# Substitutions in a minibinder against a MarR family regulator

The target was a MarR family winged helix-turn-helix transcriptional regulator from Phyllobacteriaceae.

Target sequence: MENQLGQLSKAIAFLAEFRKLDSEMQMQTALIFLLIAKDEGCSVRDLEQLTGLTSASCSRNVAALSDVGRKGNPGHNLVAVKVDADDRRQRNLFLTTKGRAVLASALEGFRNAD

Starting binder sequence: MEFMEFFKRFNQAENRGDEKEIIRLAEEYIGPETVAAILSSIPPGDKPKRYNPMLWAAFVKFLMSQ

Folding the sequences together gives this model.
Amino acid sequence: MENQLGQLSKAIAFLAEFRKLDSEMQMQTALIFLLIAKDEGCSVRDLEQLTGLTSASCSRNVAALSDVGRKGNPGHNLVAVKVDADDRRQRNLFLTTKGRAVLASALEGFRNAD
Amino acid sequence: MEFMEFFKRFNQAENRGDEKEIIRLAEEYIGPETVAAILSSIPPGDKPKRYNPMLWAAFVKFLMSQ
Repeated sequence: MENQLGQLSKAIAFLAEFRKLDSEMQMQTALIFLLIAKDEGCSVRDLEQLTGLTSASCSRNVAALSDVGRKGNPGHNLVAVKVDADDRRQRNLFLTTKGRAVLASALEGFRNAD
Repeated sequence: MEFMEFFKRFNQAENRGDEKEIIRLAEEYIGPETVAAILSSIPPGDKPKRYNPMLWAAFVKFLMSQ
């Protein structure tokens, strides 16, 4: 019982960081951010393979995380998109300074919420 | 089933409109009681609103296992 309450508190603290950014944030948007954080330099194509999301859906989520945004909403500026040096059609994904700060806060909240 | 496998299969089922498989996967990962609670709280005509809570519940379960 007590261990489960502690784990729940960790999950709540972790998720609270994303809710500060956008109370309407979709789970896949947060997850895509974490996948990029885990493997900086990955491509949108890599994300499609990992998640099963369509190309359009991955692009929309990446746009929301970047400084571009979508549908008149500003992006969160957590992810930077860089054109691949060897294939200009490929976009490689990295965390911005803000993205690293958000990740650090979320992970700190997770570790400390017990 | 691992969380990323669940997530991938859930999205693939959603892409093809396979609601039966979506529900089956959700019941397997988060349990039929949780799925029933979500379904009872959201009208059947609001599919995006029904599916999104299932994904969040699955993610919370994953985090609690860490």

All structures and effects described here were computed, with the predicted interface as the basis for comparison, and none was measured.

## Binder position 11 and helix 4

The first mutant, Asn11Gln/Phe59Tyr, was predicted to bind much more weakly than the starting design. In that design, Asn11 on binder helix 1 hydrogen-bonded to the backbone of target Thr51 and lay against target Gly52 and Leu53, while Phe59 on helix 4 packed against target Phe14, Leu15 and Met27. The mutant could not be placed reliably on the target. A longer amide may have overshot its backbone partner, or the added hydroxyl may have suited the nonpolar patch poorly.

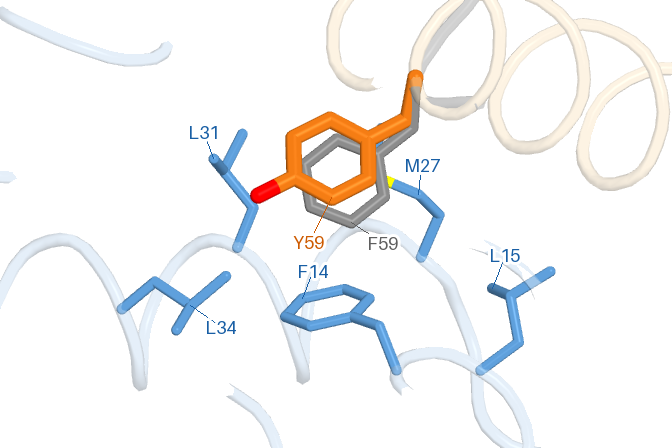
Phe59Tyr near target Phe14, Leu15 and Met27, with the old side chain in gray, the new one in orange and target residues in blue. In every panel, a dashed line is a polar contact in that particular model; some don't hold up in repeat predictions, and the text doesn't count them.

Asn11Leu/Phe59Arg/Leu63Met also gave much weaker predicted binding, again without a dependable model of the complex. Leucine cannot form the side-chain hydrogen bond of Asn11, and arginine brought a charge to a position facing hydrophobic residues. Binder Leu63, which had rested on target Ala11, Phe14 and Leu15, changed too, so no single cause could be assigned.

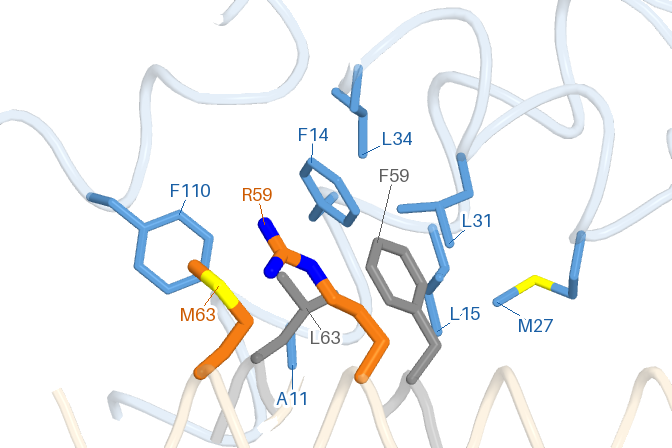
Leu63Met and Phe59Arg with target Ala11, Phe14, Leu15 and Met27.

Leu63Phe/Met64Arg/Ser65Phe, at the end of helix 4, was predicted to bind more weakly. Phe63 kept target Ala11 and Phe14 but exchanged Leu15 for Phe110. Binder Met64 had packed against target Gln7 and Leu8, with its backbone hydrogen-bonded to Gln7, whereas Arg64 only grazed target Gln4. Phe65 found no lasting partner. The larger residues may have unseated this end of the helix.

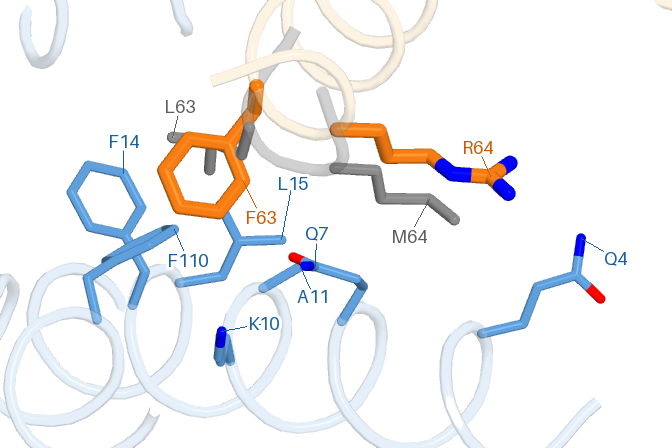
Leu63Phe and Met64Arg with target Gln4, Gln7, Ala11, Phe14, Leu15 and Phe110.

## The binder scaffold and both contact helices

Ser41Ala/Pro53Ala was predicted to bind more tightly and became the running best. Neither position, in helices 3 and 4 respectively, touched the target consistently before or after. Nearby, binder Asn52 gained packing against target Gln26 and a hydrogen bond to the Met27 backbone, and binder Trp56 gained one to the target Met25 backbone. Binder Met4 lost target Leu31, and Phe59 and Leu63 lost target Leu15. Alanine favors helices, so the pair may have acted indirectly by adjusting how helix 4 met the target loop.

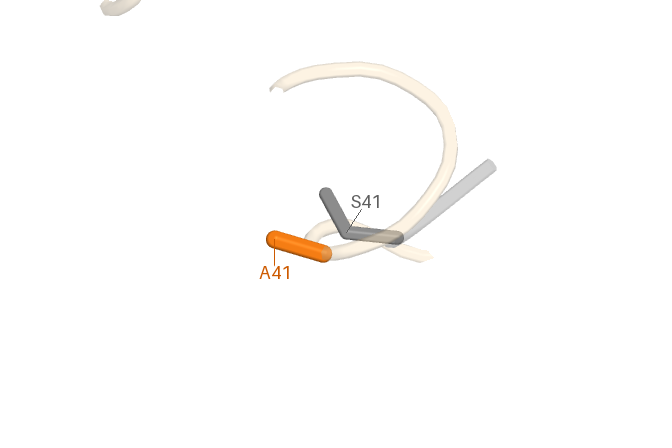
Ser41Ala, with no target residue near enough to be drawn.

Against this new running best, Phe3Leu/Asn11Leu was expected to bind much more weakly. Phe3 on helix 1 had packed against target Met27 and Leu31, but the smaller leucine held neither. Leu11 retained only target Leu53 and lacked the hydrogen bond to Thr51. Binder Phe7 also lost target Gln28 and Thr51, and binder Asn15 lost its bond to the target Gly52 backbone. Despite gains elsewhere, helix 1 appeared to have loosened.

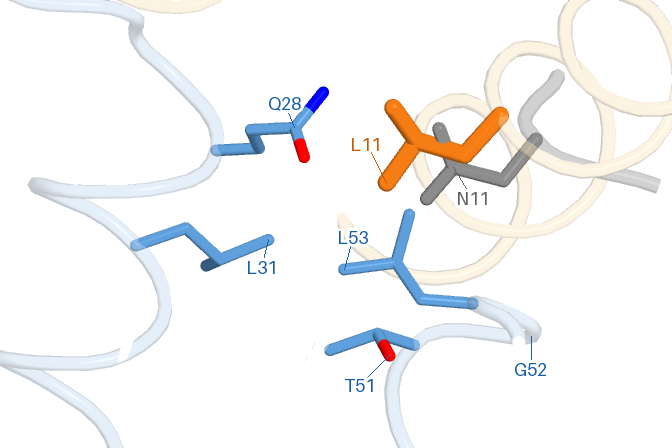
Asn11Leu beside target Thr51, Gly52 and Leu53.

Tighter binding was predicted for Ile22Val/Pro32Glu/Val60Gln, which was carried forward as the running best. Positions 22 and 32, in helices 2 and 3, remained clear of the target. Val60 had brushed target Leu15, and Gln60 lightly touched Leu8 and Ala11 as well. Binder Phe59 and Leu63 recovered their packing against target Leu15, although Met64 lost target Gln4. Better seating of helix 4 was a plausible explanation, but the responsible substitution was not isolated.

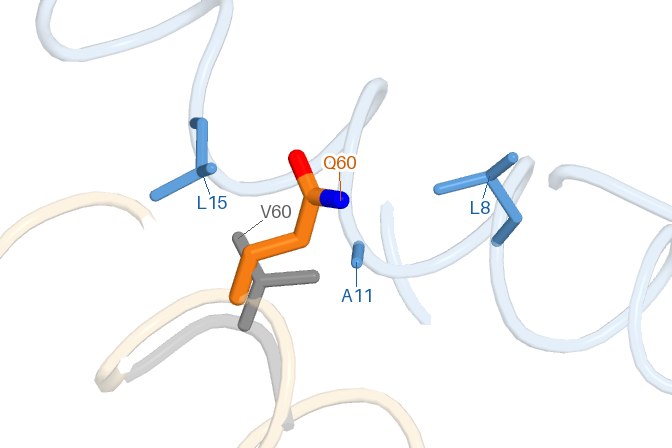
Val60Gln with target Leu8, Ala11 and Leu15.

## The hydrophobic faces of helices 1 and 4

Met4Tyr/Phe7Ser/Leu63Met was predicted to bind much more weakly than the running best. Binder Met4 had packed against target Leu31 and Leu35, but tyrosine only skimmed Leu31. Phe7 had lain against target Met27, Gln28, Leu31 and Thr51, all of which the small, polar serine scarcely reached. Met63 traded target Leu15 for Phe110, and the hydrogen bonds from binder Asn15 and Met64 disappeared. New contacts from binder Asn52, Leu55 and Trp56 apparently could not offset these losses.

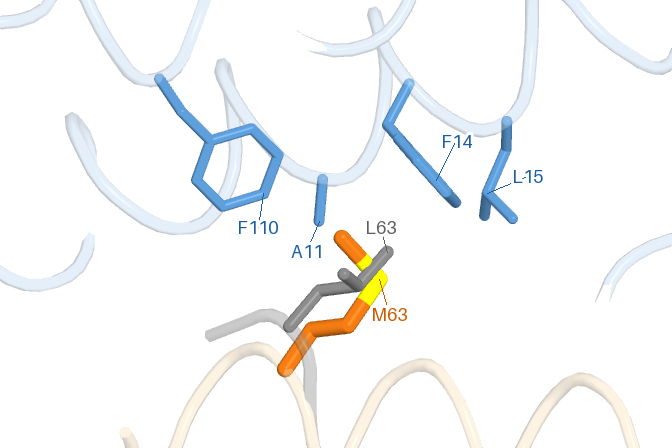
Leu63Met with target Ala11, Phe14, Leu15 and Phe110.

For Asn11Arg/Phe59Tyr/Leu63Phe, predicted binding was far weaker, and no trustworthy binding arrangement emerged. Each substitution enlarged a residue already in contact, including Phe59, which by now also reached target Leu34. Crowding was one possible cause, and another was that arginine could not reproduce the short hydrogen bond of Asn11.

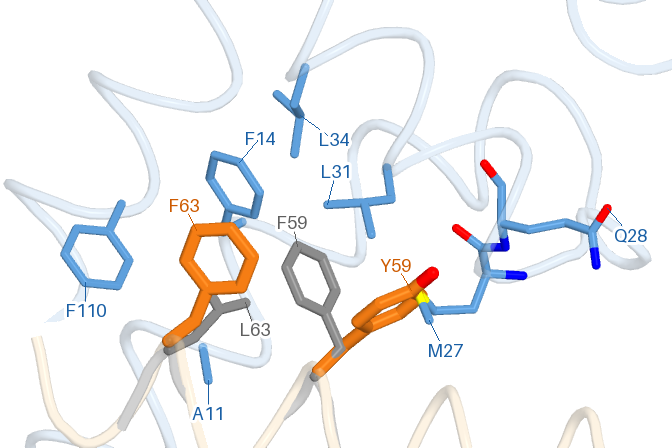
Leu63Phe and Phe59Tyr, laid onto the earlier design's pose, with target Ala11, Phe14, Met27 and Leu34.

Ser40Ala/Gln60Phe left predicted binding essentially unchanged and was not kept. Position 40 in helix 3 stayed away from the target. Phe60 packed against target Leu8, Ala11 and Leu15, which glutamine had only brushed, so the added contact did not explain the neutral result.

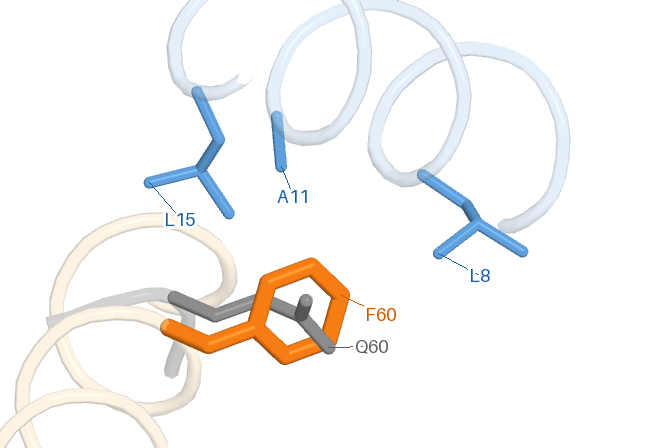
Gln60Phe with target Leu8, Ala11 and Leu15.

Phe3Leu/Lys8Gly/Leu63Ile was computed to bind much more weakly, and its position on the target was uncertain. Binder Lys8 had hydrogen-bonded to the backbone of target Gln49 and packed against Thr51. Glycine removed that side chain and tends to destabilize helices. The smaller residue at position 3 and the β-branched isoleucine at 63 may also have disturbed the packing.

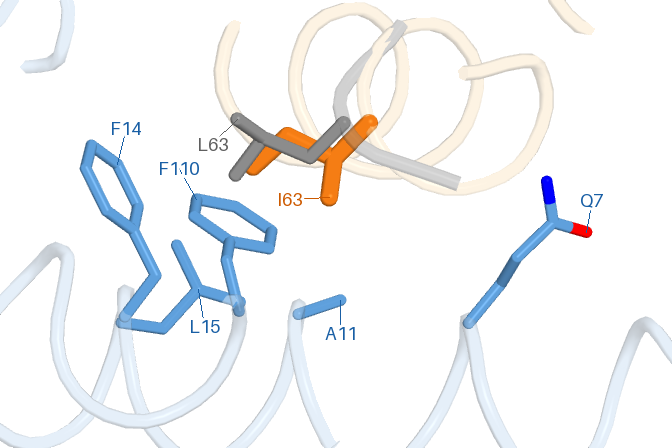
Leu63Ile with target Ala11, Phe14 and Leu15.

Much weaker binding was also predicted for Phe3Ile/Phe7Asp. Ile3 made no persistent contact. Asp7 hydrogen-bonded to target Gln28 and kept Leu31, but gave up Met27 and Thr51. Binder Asn11 and Leu55 also picked up target Gln28, while Phe59 lost target Leu15 and Leu63 lost target Ala11 and Leu15. New hydrogen bonds seemed a poor substitute for aromatic rings covering a hydrophobic surface.

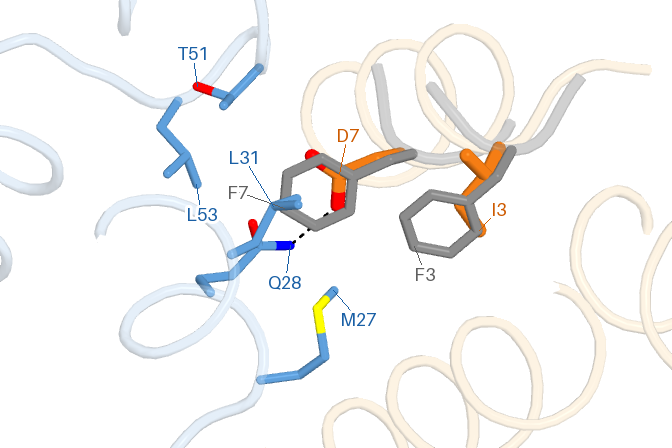
Phe7Asp and Phe3Ile with target Met27, Gln28, Leu31 and Thr51.

## Around target Met27

Gln12Met/Leu55Ile/Phe59Tyr was predicted to bind far more weakly and yielded no credible complex. Binder Gln12 had only grazed target Gly52, whereas Leu55 and Phe59 both packed against target Met27. Every mutant containing Tyr59 behaved this way, suggesting that the hydroxyl was poorly accommodated, although it was never tested alone.

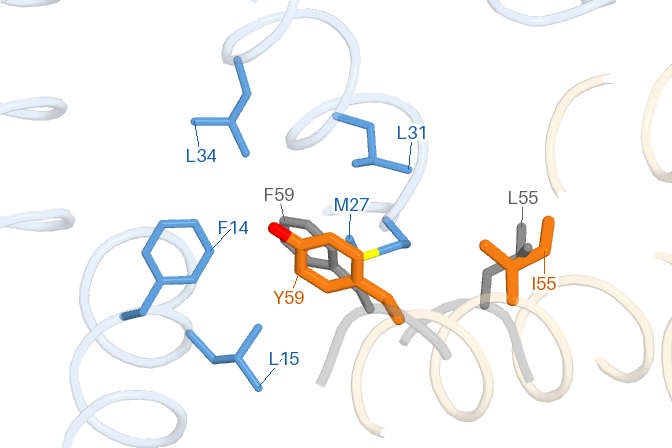
Phe59Tyr and Leu55Ile with target Phe14, Leu15, Met27 and Leu34.

With Phe3Lys/Phe7Tyr/Gln66Met, expected binding fell sharply and the binder could not be docked with confidence. The terminal Gln66 had touched target Gln7 and Phe110 only lightly. The likelier cause was the charge and hydroxyl introduced where two phenylalanines had covered target Met27 and Leu31.

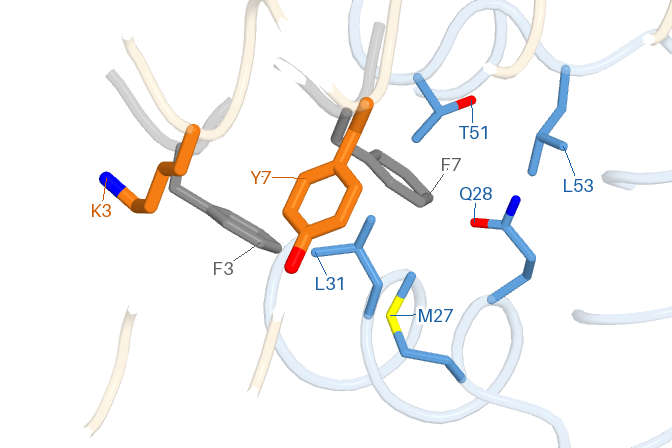
Phe7Tyr and Phe3Lys with target Met27, Gln28, Leu31 and Thr51.

Phe3Ile/Asn52Phe/Trp56Tyr was likewise predicted to bind much more weakly, with no reliable placement. Binder Trp56 had packed against target Leu15, Gln26 and Met27 while hydrogen-bonding to the Met25 backbone. Tyrosine presents its donor differently, and phenylalanine cannot replace the side-chain bond from Asn52 to the target Met27 backbone. The loss of Phe3 could also have accounted for the result.

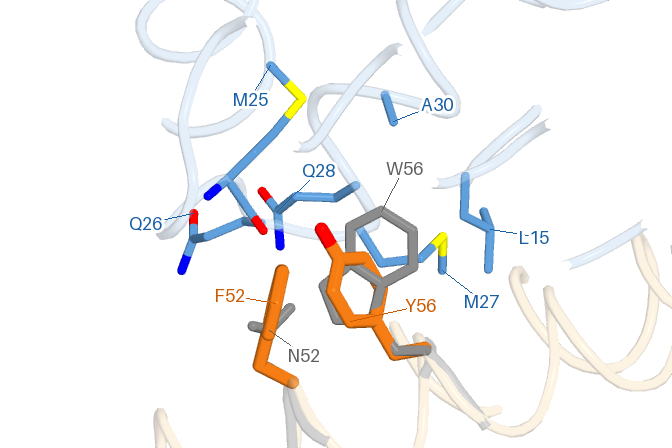
Asn52Phe and Trp56Tyr, laid onto the earlier design's pose, with target Leu15, Met25, Gln26 and Met27.

## The edges of the interface

Lys8Arg/Leu63Met was predicted to bind more weakly. Arg8 hydrogen-bonded to the backbone of target Leu50 instead of Gln49 and packed against Leu50 and Thr51. Met63 kept target Ala11 and Phe14 but lost Leu15, as had every replacement for Leu63 in a reliably modelled complex. Leucine's shape may fit this spot best, though the shifted hydrogen bond could also have mattered.

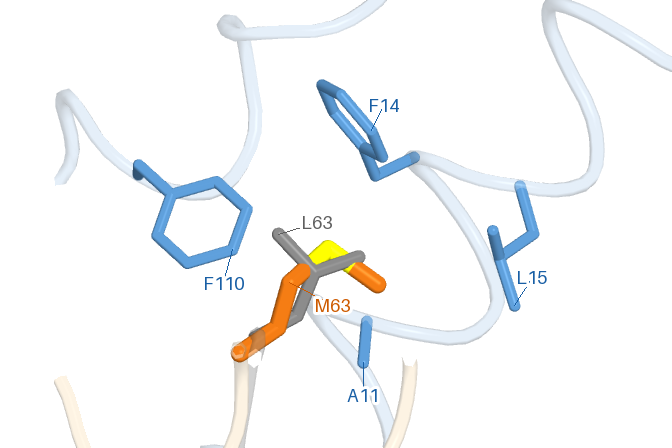
Leu63Met with target Ala11, Phe14, Leu15 and Phe110.

Pro44Ala/Gln60Ala was predicted to bind about as tightly as the running best and did not replace it. Position 44, in a binder loop, made no sustained contact, and Ala60 still brushed target Ala11 and Leu15. Position 60 therefore seemed tolerant of both small and large side chains.

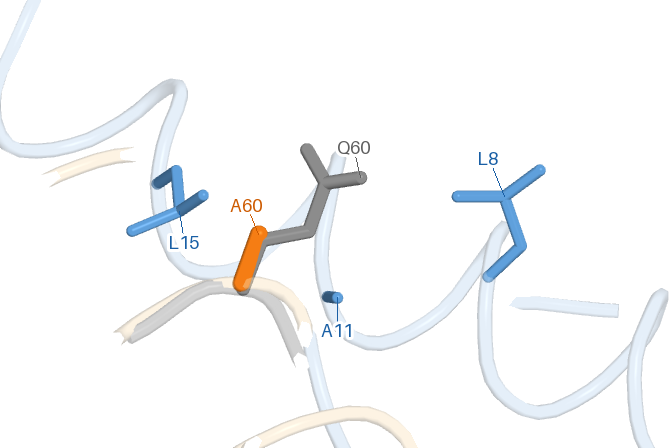
Gln60Ala with target Leu8, Ala11 and Leu15.

## The resulting interface

The best design overall was Ile22Val/Pro32Glu/Ser41Ala/Pro53Ala/Val60Gln. It was predicted to bind much more tightly than the starting design, with a confidently modelled interface.

Final binder sequence: MEFMEFFKRFNQAENRGDEKEVIRLAEEYIGEETVAAILSAIPPGDKPKRYNAMLWAAFQKFLMSQ

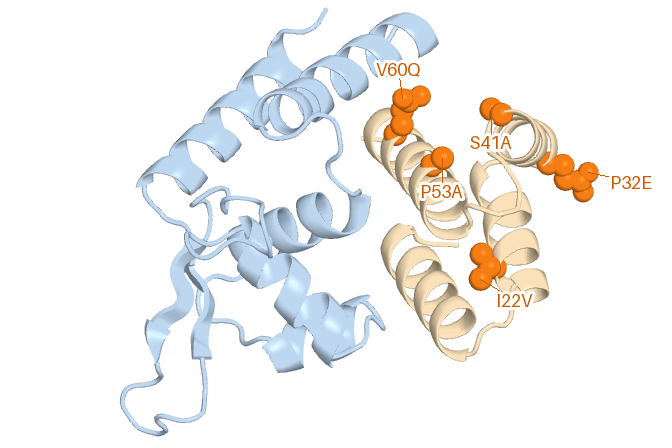
The final complex, with the target in pale blue, the binder in pale orange and side chains differing from the start as orange spheres.

The predictions favored hydrophobic cover from both binder helices. On helix 1, Phe3 and Phe7 covered target Met27 and Leu31, and Met4 reached Leu31 and Leu35. On helix 4, Leu55, Trp56 and Phe59 converged on target Met27, while Phe59, Leu63 and Met64 spanned the target helix from Leu8 to Leu15. Around these sat hydrogen-bond donors suited to the target backbone: binder Lys8, Asn11 and Asn15 for target Gln49, Thr51 and Gly52, and binder Asn52 and Trp56 for target Met27 and Met25.

Although substitutions were always tested in combination, the predictions argued against shrinking Phe3 or Phe7, adding charges or hydroxyls at binder positions 3, 7 or 59, and replacing Asn11 or Leu63. They favored keeping these contact residues and varying the scaffold and rim, where the improved mutants had their substitutions, each set including the removal of a helical proline.